# Binder side chains at the strand face of a HicB-like antitoxin

A phenylalanine on a β-strand was the landmark of this site, with a histidine, several threonines and some acidic side chains nearby. The target was a bacterial protein containing a HicB-like antitoxin domain, and the binder was a 71-residue minibinder.

Target sequence: MKRRYPAILHTDDGIGYGVTIPDLPGCFTTGDTLDEALASVQEAVEACLFDAEEAPQARPATEVLGTAEAEGGVLAFVEVDLSFLDREPIRVNISVPRNRLERIDAAAKEMGMTRSGFLVQAAEQLIERR

Starting binder: MRARFGDVWVDVSAEVVERHVRAGRPLASIFPRATVTDDDGRPLDLSDPIVLQKARFALARIVREVRRRLR

This is the structural model for those sequences.
């Protein structure tokens, strides 16, 4: 589930680059090069929309260019992957040794979580590390 | 920790930034704990949208560095 947003690029006389996405308030990133700033957009969007139920729709570029955030900047388009907002569970079958599952369930209960919630959170932490 | 974008500087403790990063909170929620100044050290008003925009970029530099350290 991908969406394209108008973004505004700013530069500090070539010393650094900033990217803001006016349709996503509080979503901004930076880099020493334009490529670095743009490469960070996906992470910034995920952080900005961490608790969101849905992502805002993208406005037409002409409307975005009329905002104060666009002043002094250059229009670009960034494609973001919104699949992290897909909260519809899909049923999967896995095989887990009984003793390991018992430990998982005990830890989940101790933390006030469901089995599936615990597994997803643990997997996400491991993914974030590497 | 201190960083700039253009003529706008942001200074905020690494501890405050680290806590926000660990909690997954929006970057803008850090600004009440940060100091924003010009090149001469004079306070700037975040109600100016250009100042706010540059301050956000400067803050993003600090947050990016903190995230690198937390890996």
């Amino acid at each position: 589930m991908k969406r394209r947003y108008p973004a505004i690029l700013h530069t500090d006389d070539g010393i650094g680059y900033g990217v803001t996405i006016p349709d996503l308030p509080g979503c901004f990133t930076t880099g020493d090069t334009l490529d670095e700033a743009l490469a960070s957009v996906q992470e910034a969007v995920e952080a900005c929309l961490f608790d969101a139920e849905e992502a805002p729709q993208a406005r037409p570029a002409t409307e975005v260019l009329g905002t104060a955030e666009a002043e002094g900047g250059v229009l670009a388009f960034v494609e973001v992957d919104l699949s992290f907002l897909d909260r519809e569970p899909i049923r999967v079958n896995i095989s887990v040794p009984r003793n390991r599952l018992e430990r998982i369930d005990a830890a989940a209960k101790e933390m006030g979580m469901t089995r599936s919630g615990f597994l997803v959170q643990a997997a996400e932490q491991l993914i974030e590390r590497r | 920790m201190r960083a700039r974008f253009g003529d706008v500087w942001v200074d905020v403790s690494a501890e405050v930034v680290e806590r926000h990063v660990r909690a997954g909170r929006p970057l803008a929620s850090i600004f009440p704990r940060a100091t924003v100044t010009d090149d001469d050290g004079r306070p700037l008003d975040l109600s100016d949208p250009i100042v706010l925009q540059k301050a956000r970029f400067a803050l993003a530099r600090i947050v990016r560095e903190v995230r690198r350290r937390l890996r």

Structures and outcomes alike came from calculation, not from experiment.

In the starting model, the binder's third helix lay across the target's strands, with binder Arg56, Phe57 and Ala60 gathered around target Phe28. The binder's first strand met the target at His10, Thr11 and Asp12. Each candidate was built on and compared with the template, meaning the best design up to that point.

## The first strand and the loop between helices

The first candidate had tryptophan in place of Phe5, on the binder's first strand, and predicted affinity increased. Phenylalanine had rested against target His10, Thr11, Asp12, Tyr17 and Gly18. The indole kept these neighbors and also reached Gly16. Glycines leave the backbone of a strand uncovered, so the broader ring probably made better use of that flat surface. Elsewhere, binder Phe57 gained contact with target Thr30, and binder Arg61 moved its salt bridge from target Asp32 to Asp12. This candidate became the template.

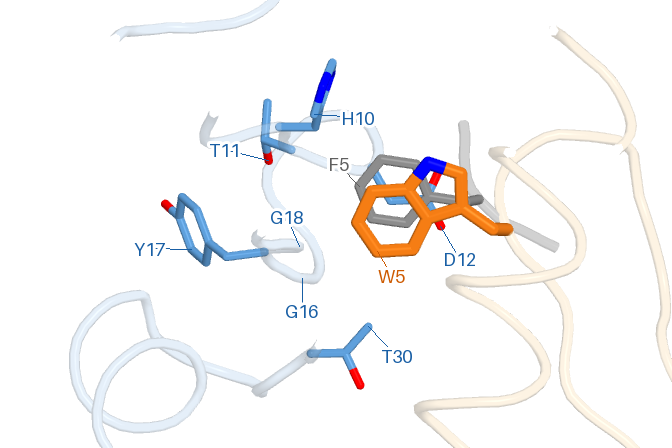
Tryptophan (new side chain, orange) in place of Phe5 (old side chain, gray), with target residues including His10, Asp12, Gly16 and Tyr17 in blue. Throughout, dashed lines are the polar contacts of just the one model drawn; the text follows the consensus of the predictions, so the two can differ.

Isoleucine in place of Pro26, in the loop before the binder's second helix, left the modelled interaction about as strong as before. Proline had only grazed target Ala47 and Cys48, whereas isoleucine settled against Ala47. Other contacts appeared too, including a salt bridge from binder Arg25 to target Asp51, but they added up to no clear advantage, and the template kept its proline.

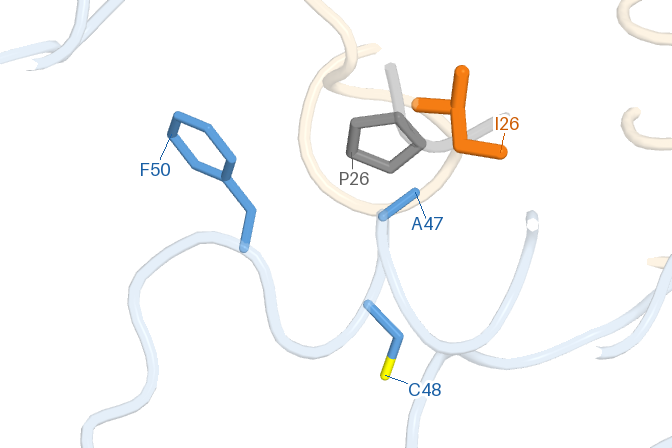
Isoleucine in place of Pro26, beside target Ala47, Cys48 and Phe50.

A candidate with histidine in place of Arg25, in the same loop, and glutamine in place of Ala60, on the third helix, underperformed in silico. Arg25 had brushed target Ala47, and histidine found no lasting partner. Glutamine touched the same target residues as alanine had: Phe28, Thr29 and Thr30. A longer polar side chain may have been hard to accommodate so close to the strand, but the contacts did not explain the loss, and neither replacement was tested alone. Both were dropped.

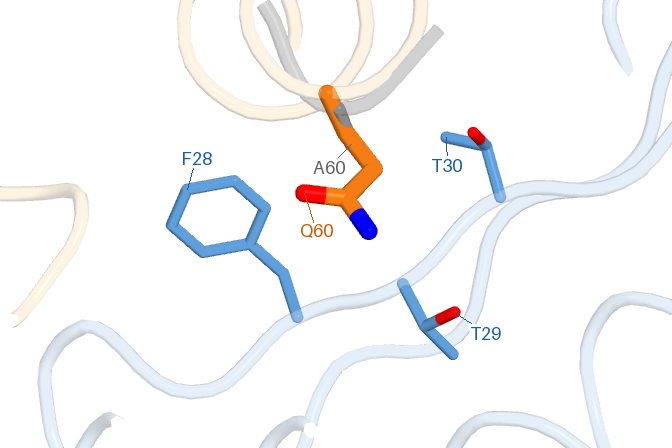
Glutamine in place of Ala60, with target Phe28, Thr29 and Thr30.

Arginine in place of both Trp5 and the nearby loop residue Asp7 was strongly disfavored by the calculation. The binder could no longer be placed reliably on the target. Asp7 had made no persistent contact, while Trp5 had covered the patch around target Gly16 and Gly18. Trading that flat ring for a flexible, charged chain was the likelier cause, although the charge reversal at position 7 could have contributed. The template stayed as it was.

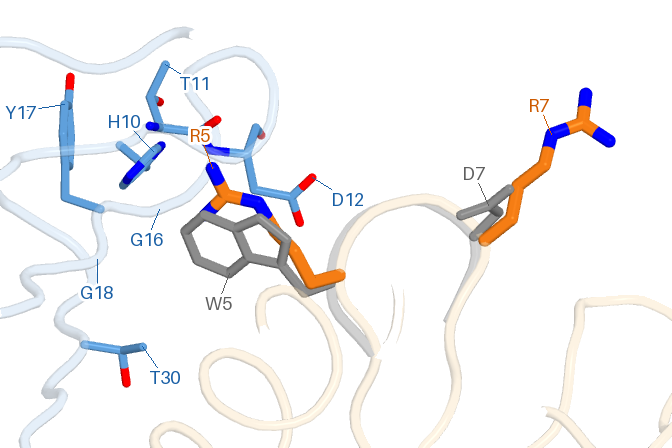
Arginine in place of Trp5 and Asp7, laid onto the earlier design's pose near target His10, Asp12, Gly16 and Tyr17.

## The third helix and its neighbors

With histidine in place of Arg22, on the first helix, and serine in place of Phe57, on the third, the modelled interaction got weaker. No dependable binding arrangement emerged. In the template, Arg22 had no regular partner, but Phe57 lay among target His10, Gly18, Val19, Phe28 and Thr30. Serine is much too small to cover that surface, which plausibly accounted for the result. Neither replacement was kept.

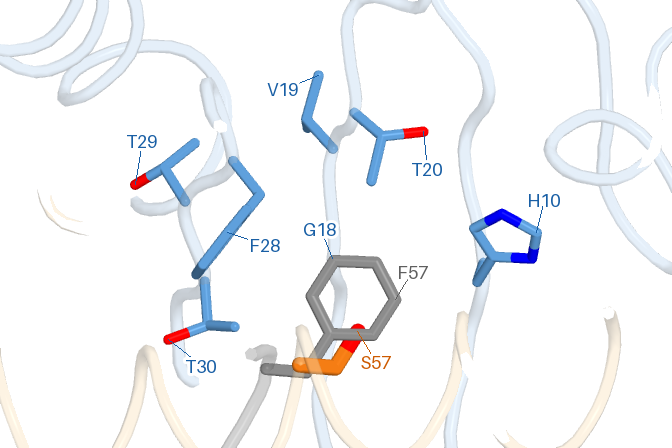
Serine in place of Phe57, among target His10, Gly18, Val19, Phe28 and Thr30.

Lysine in place of Arg22, together with histidine in place of Arg67 near the end of the third helix, made no appreciable difference to predicted affinity. Position 22 still had no lasting contact. At position 67, a salt bridge with target Glu43 gave way to a hydrogen bond, suggesting that a full positive charge was not needed there. The template was unchanged.

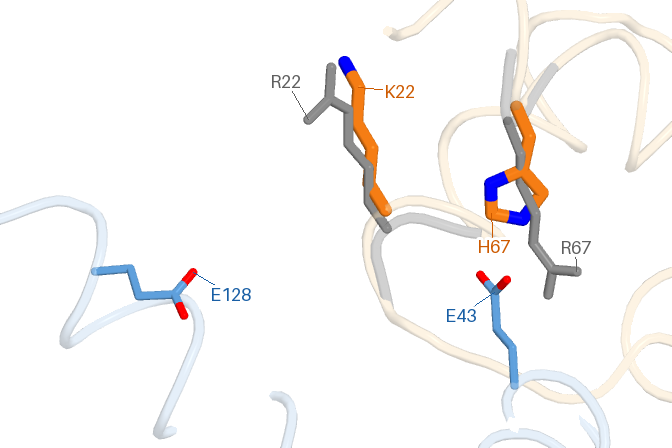
Lysine in place of Arg22 and histidine in place of Arg67, with target Glu43 and Glu128.

Tyrosine in place of Arg56 and asparagine in place of Phe57, side by side on the third helix, were predicted to diminish binding greatly. Both original residues had leaned on target Phe28, and the candidate gave no trustworthy model of the complex. A small amide was probably a poor substitute for the ring at position 57, and an aromatic residue next door did not rescue it. Their separate effects remained unknown, and the pair was set aside.

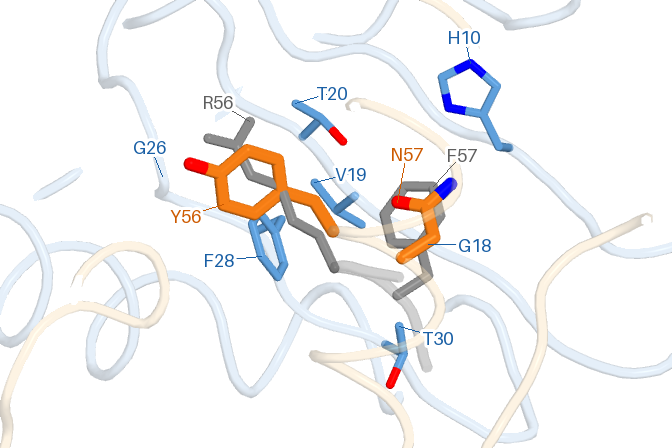
Tyrosine in place of Arg56 and asparagine in place of Phe57, near target His10, Thr20, Gly26 and Phe28.

The next candidate, with histidine in place of Arg61 and lysine in place of Arg67, performed on a par with the template in silico. Histidine gave up the salt bridge to target Asp12 but stayed against target Thr30 and added a hydrogen bond to it. Lysine preserved the charge pair with target Glu43. One polar contact may simply have offset another, and neither replacement was carried forward.

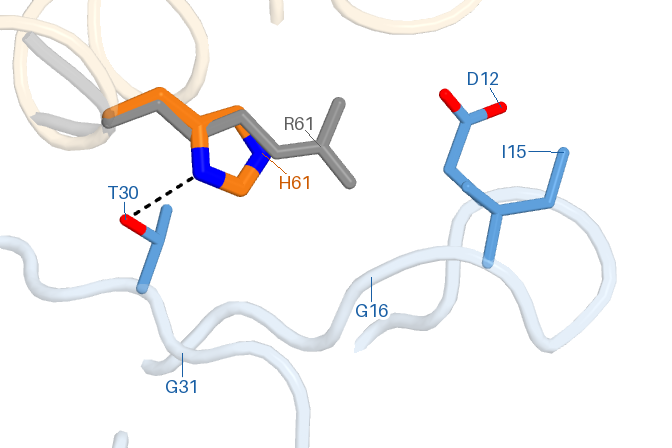
Histidine in place of Arg61, with target Asp12, Thr30 and Gly31.

Asparagine in place of Arg67, on its own, was neither favored nor disfavored by the calculation. The shorter side chain lost touch with target Glu43, so that salt bridge apparently contributed little, as is common for ion pairs exposed to water. Arg67 remained in the template.

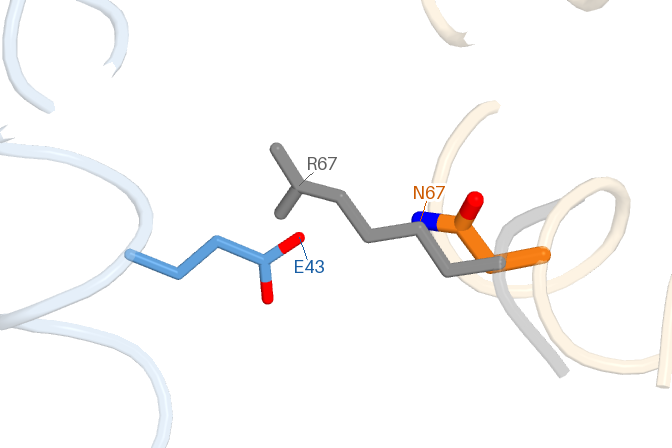
Asparagine in place of Arg67, shown with target Glu43.

## The loop after the first strand and the middle of the site

Predicted affinity held steady with tyrosine in place of Gly6, in the loop following the binder's first strand. Glycine had offered only a backbone hydrogen bond to target Asp12. Tyrosine kept it, lay along target Thr11, Asp12 and Asp13, and hydrogen-bonded to the backbone of Thr11 and Asp13. The contacts did not reveal why this brought no gain, and the replacement was not adopted.

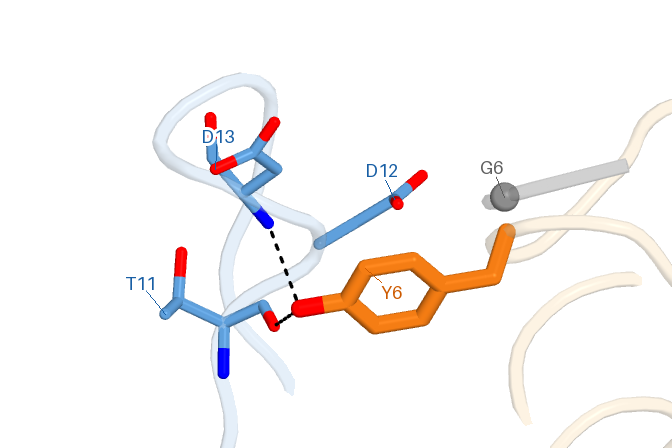
Tyrosine in place of Gly6, alongside target Thr11, Asp12 and Asp13.

Leucine in place of Arg56, on the third helix, roughly matched the template in silico. Both side chains rested on target Phe28, which suggested that the ring mainly needed a hydrocarbon neighbor here, whether leucine or the stem of arginine. The template retained arginine.

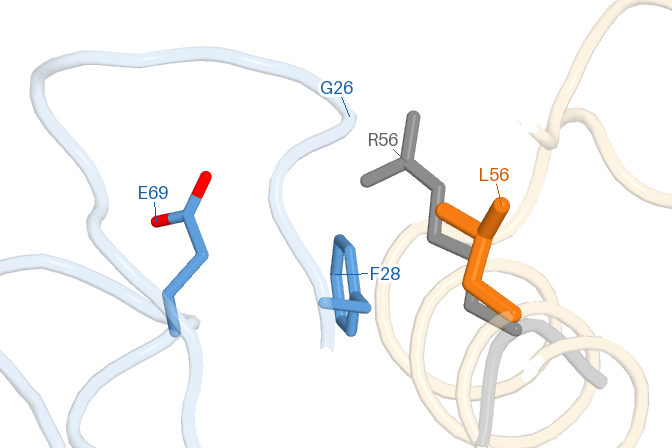
Leucine in place of Arg56, near target Gly26, Phe28 and Glu69.

Lysine in place of Gly6, combined with tyrosine in place of Phe57, was predicted to boost binding by a wide margin. Lysine kept the backbone hydrogen bond to target Asp12 and now also lay against that residue. Tyrosine preserved the ring contacts of phenylalanine and added hydrogen bonds to target His10 and Thr20. An aromatic ring with a polar tip seemed well suited to a surface bordered by histidine and threonine, although the gain could not be assigned to either replacement alone. Both entered the template.

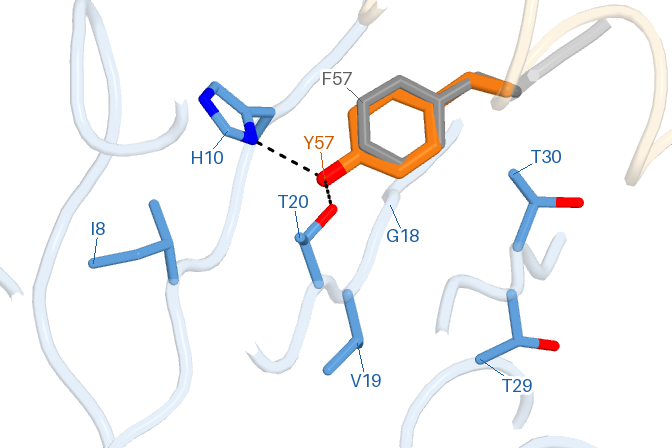
Tyrosine in place of Phe57, with target His10, Gly18, Val19, Thr20 and Thr30.

With arginine in place of Tyr57, predicted affinity decreased sharply. The binder's position on the target became uncertain, so no new contacts could be read. Arginine is large and can donate hydrogen bonds, so size and polarity were evidently not enough. The site probably depended on a rigid, uncharged ring, and Tyr57 stayed.

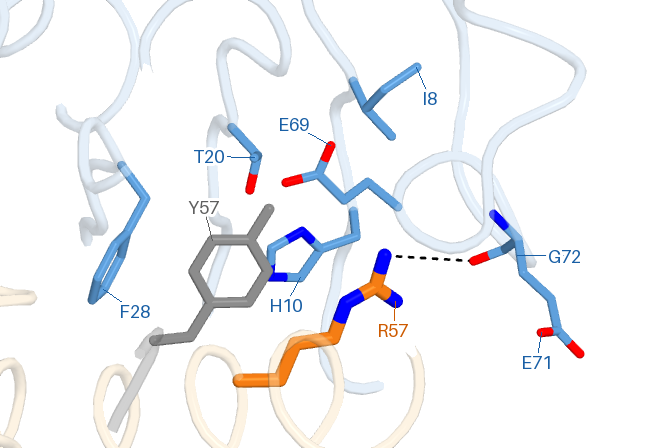
Arginine in place of Tyr57, near target His10, Thr20, Phe28 and Glu69.

## Around the target's Phe28–Thr30 strand and adjacent helix

Serine in place of Ala23, on the first helix, and lysine in place of Arg64, on the third, left predicted affinity essentially unchanged. Serine, like alanine, only skimmed target Phe50. Arg64 had touched target Gly31 and formed salt bridges with Asp32 and Glu36. Lysine instead rested against Glu36 and hydrogen-bonded to the backbone of target Thr30. Those salt bridges thus appeared replaceable, but the candidate did not displace the template.

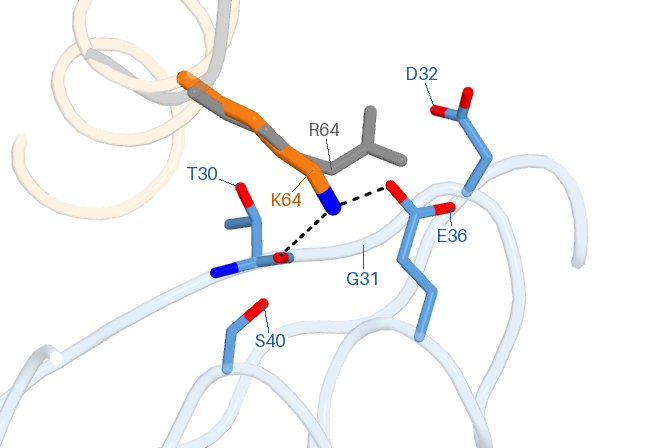
Lysine in place of Arg64, with target Thr30, Gly31, Asp32 and Glu36.

A candidate carrying isoleucine in place of Arg25 and serine in place of Tyr57 underperformed severely in silico. Its model gave no reliable placement. Arg25 had lain against target Phe50 in this template, so its loss may have mattered. However, serine removed the ring that spanned the surface between target His10 and Phe28, and the result agreed with the other nonaromatic replacements at position 57. Neither change was retained.

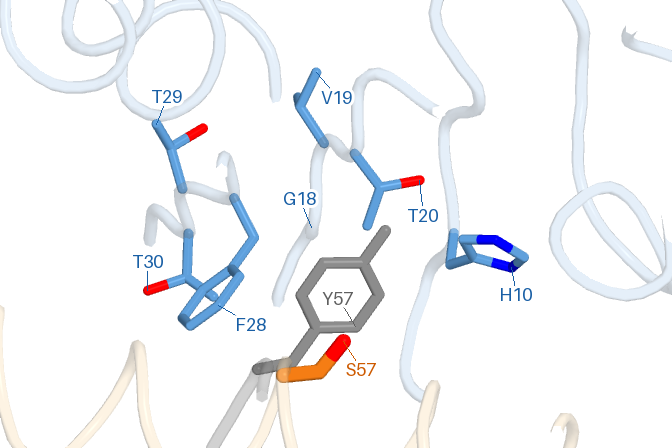
Serine in place of Tyr57, among target His10, Val19, Thr20, Phe28 and Thr30.

With proline in place of Leu27, at the start of the second helix, and asparagine in place of Arg64, the modelled interaction got much stronger. Proline kept leucine's contact with target Phe28, and binder Ala28 joined it there. Asparagine exchanged the salt bridges to target Asp32 and Glu36 for hydrogen bonds to target Thr29 and Thr30, including the Thr30 backbone. Elsewhere, binder Arg71 paired with target Glu43, while binder Pro49 lost contact with target Ala68. Proline often suits the first turn of a helix, and a short amide may have matched the threonines better than a long charged chain, but the two effects were not separated. Both replacements were kept.

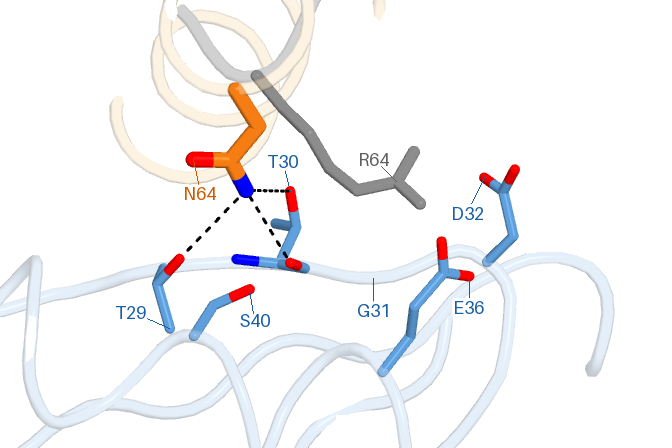
Asparagine in place of Arg64, with target Thr29, Thr30, Asp32 and Glu36.

## The interface as a whole

That last candidate was the best overall and far outperformed the starting binder in silico. It differed from the start by Trp5, Lys6, Pro27, Tyr57 and Asn64, and its interface was predicted with confidence.

Final binder: MRARWKDVWVDVSAEVVERHVRAGRPPASIFPRATVTDDDGRPLDLSDPIVLQKARYALARIVNEVRRRLR

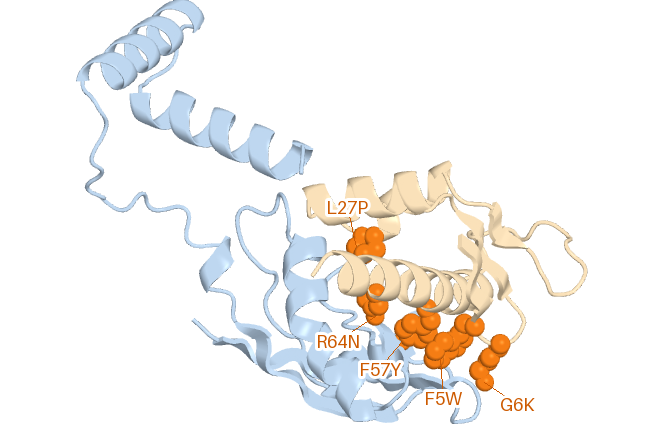
The whole final complex, with the target in pale blue, the binder in pale orange and the side chains that differ from the start as orange spheres.

The predictions favored a binder with two aromatic anchors: a broad ring at position 5 over target Gly16 to Gly18, and a ring at position 57 between target His10 and Phe28. The best designs had tyrosine there, hydrogen-bonded to target His10 and Thr20, along with Lys6 against target Asp12. Around target Phe28, the top model placed compact nonpolar residues at binder positions 27, 28 and 60, while arginine or leucine served at 56. Asparagine at 64, favored jointly with Pro27, supplied hydrogen bonds to target Thr29 and Thr30.

The calculation was largely indifferent to the salt bridges from binder positions 61 and 67, and to the extra contacts of tyrosine at 6 or isoleucine at 26. It disfavored every candidate that exchanged an aromatic anchor for a small polar or charged side chain, and it argued more tentatively against a longer polar residue at position 60.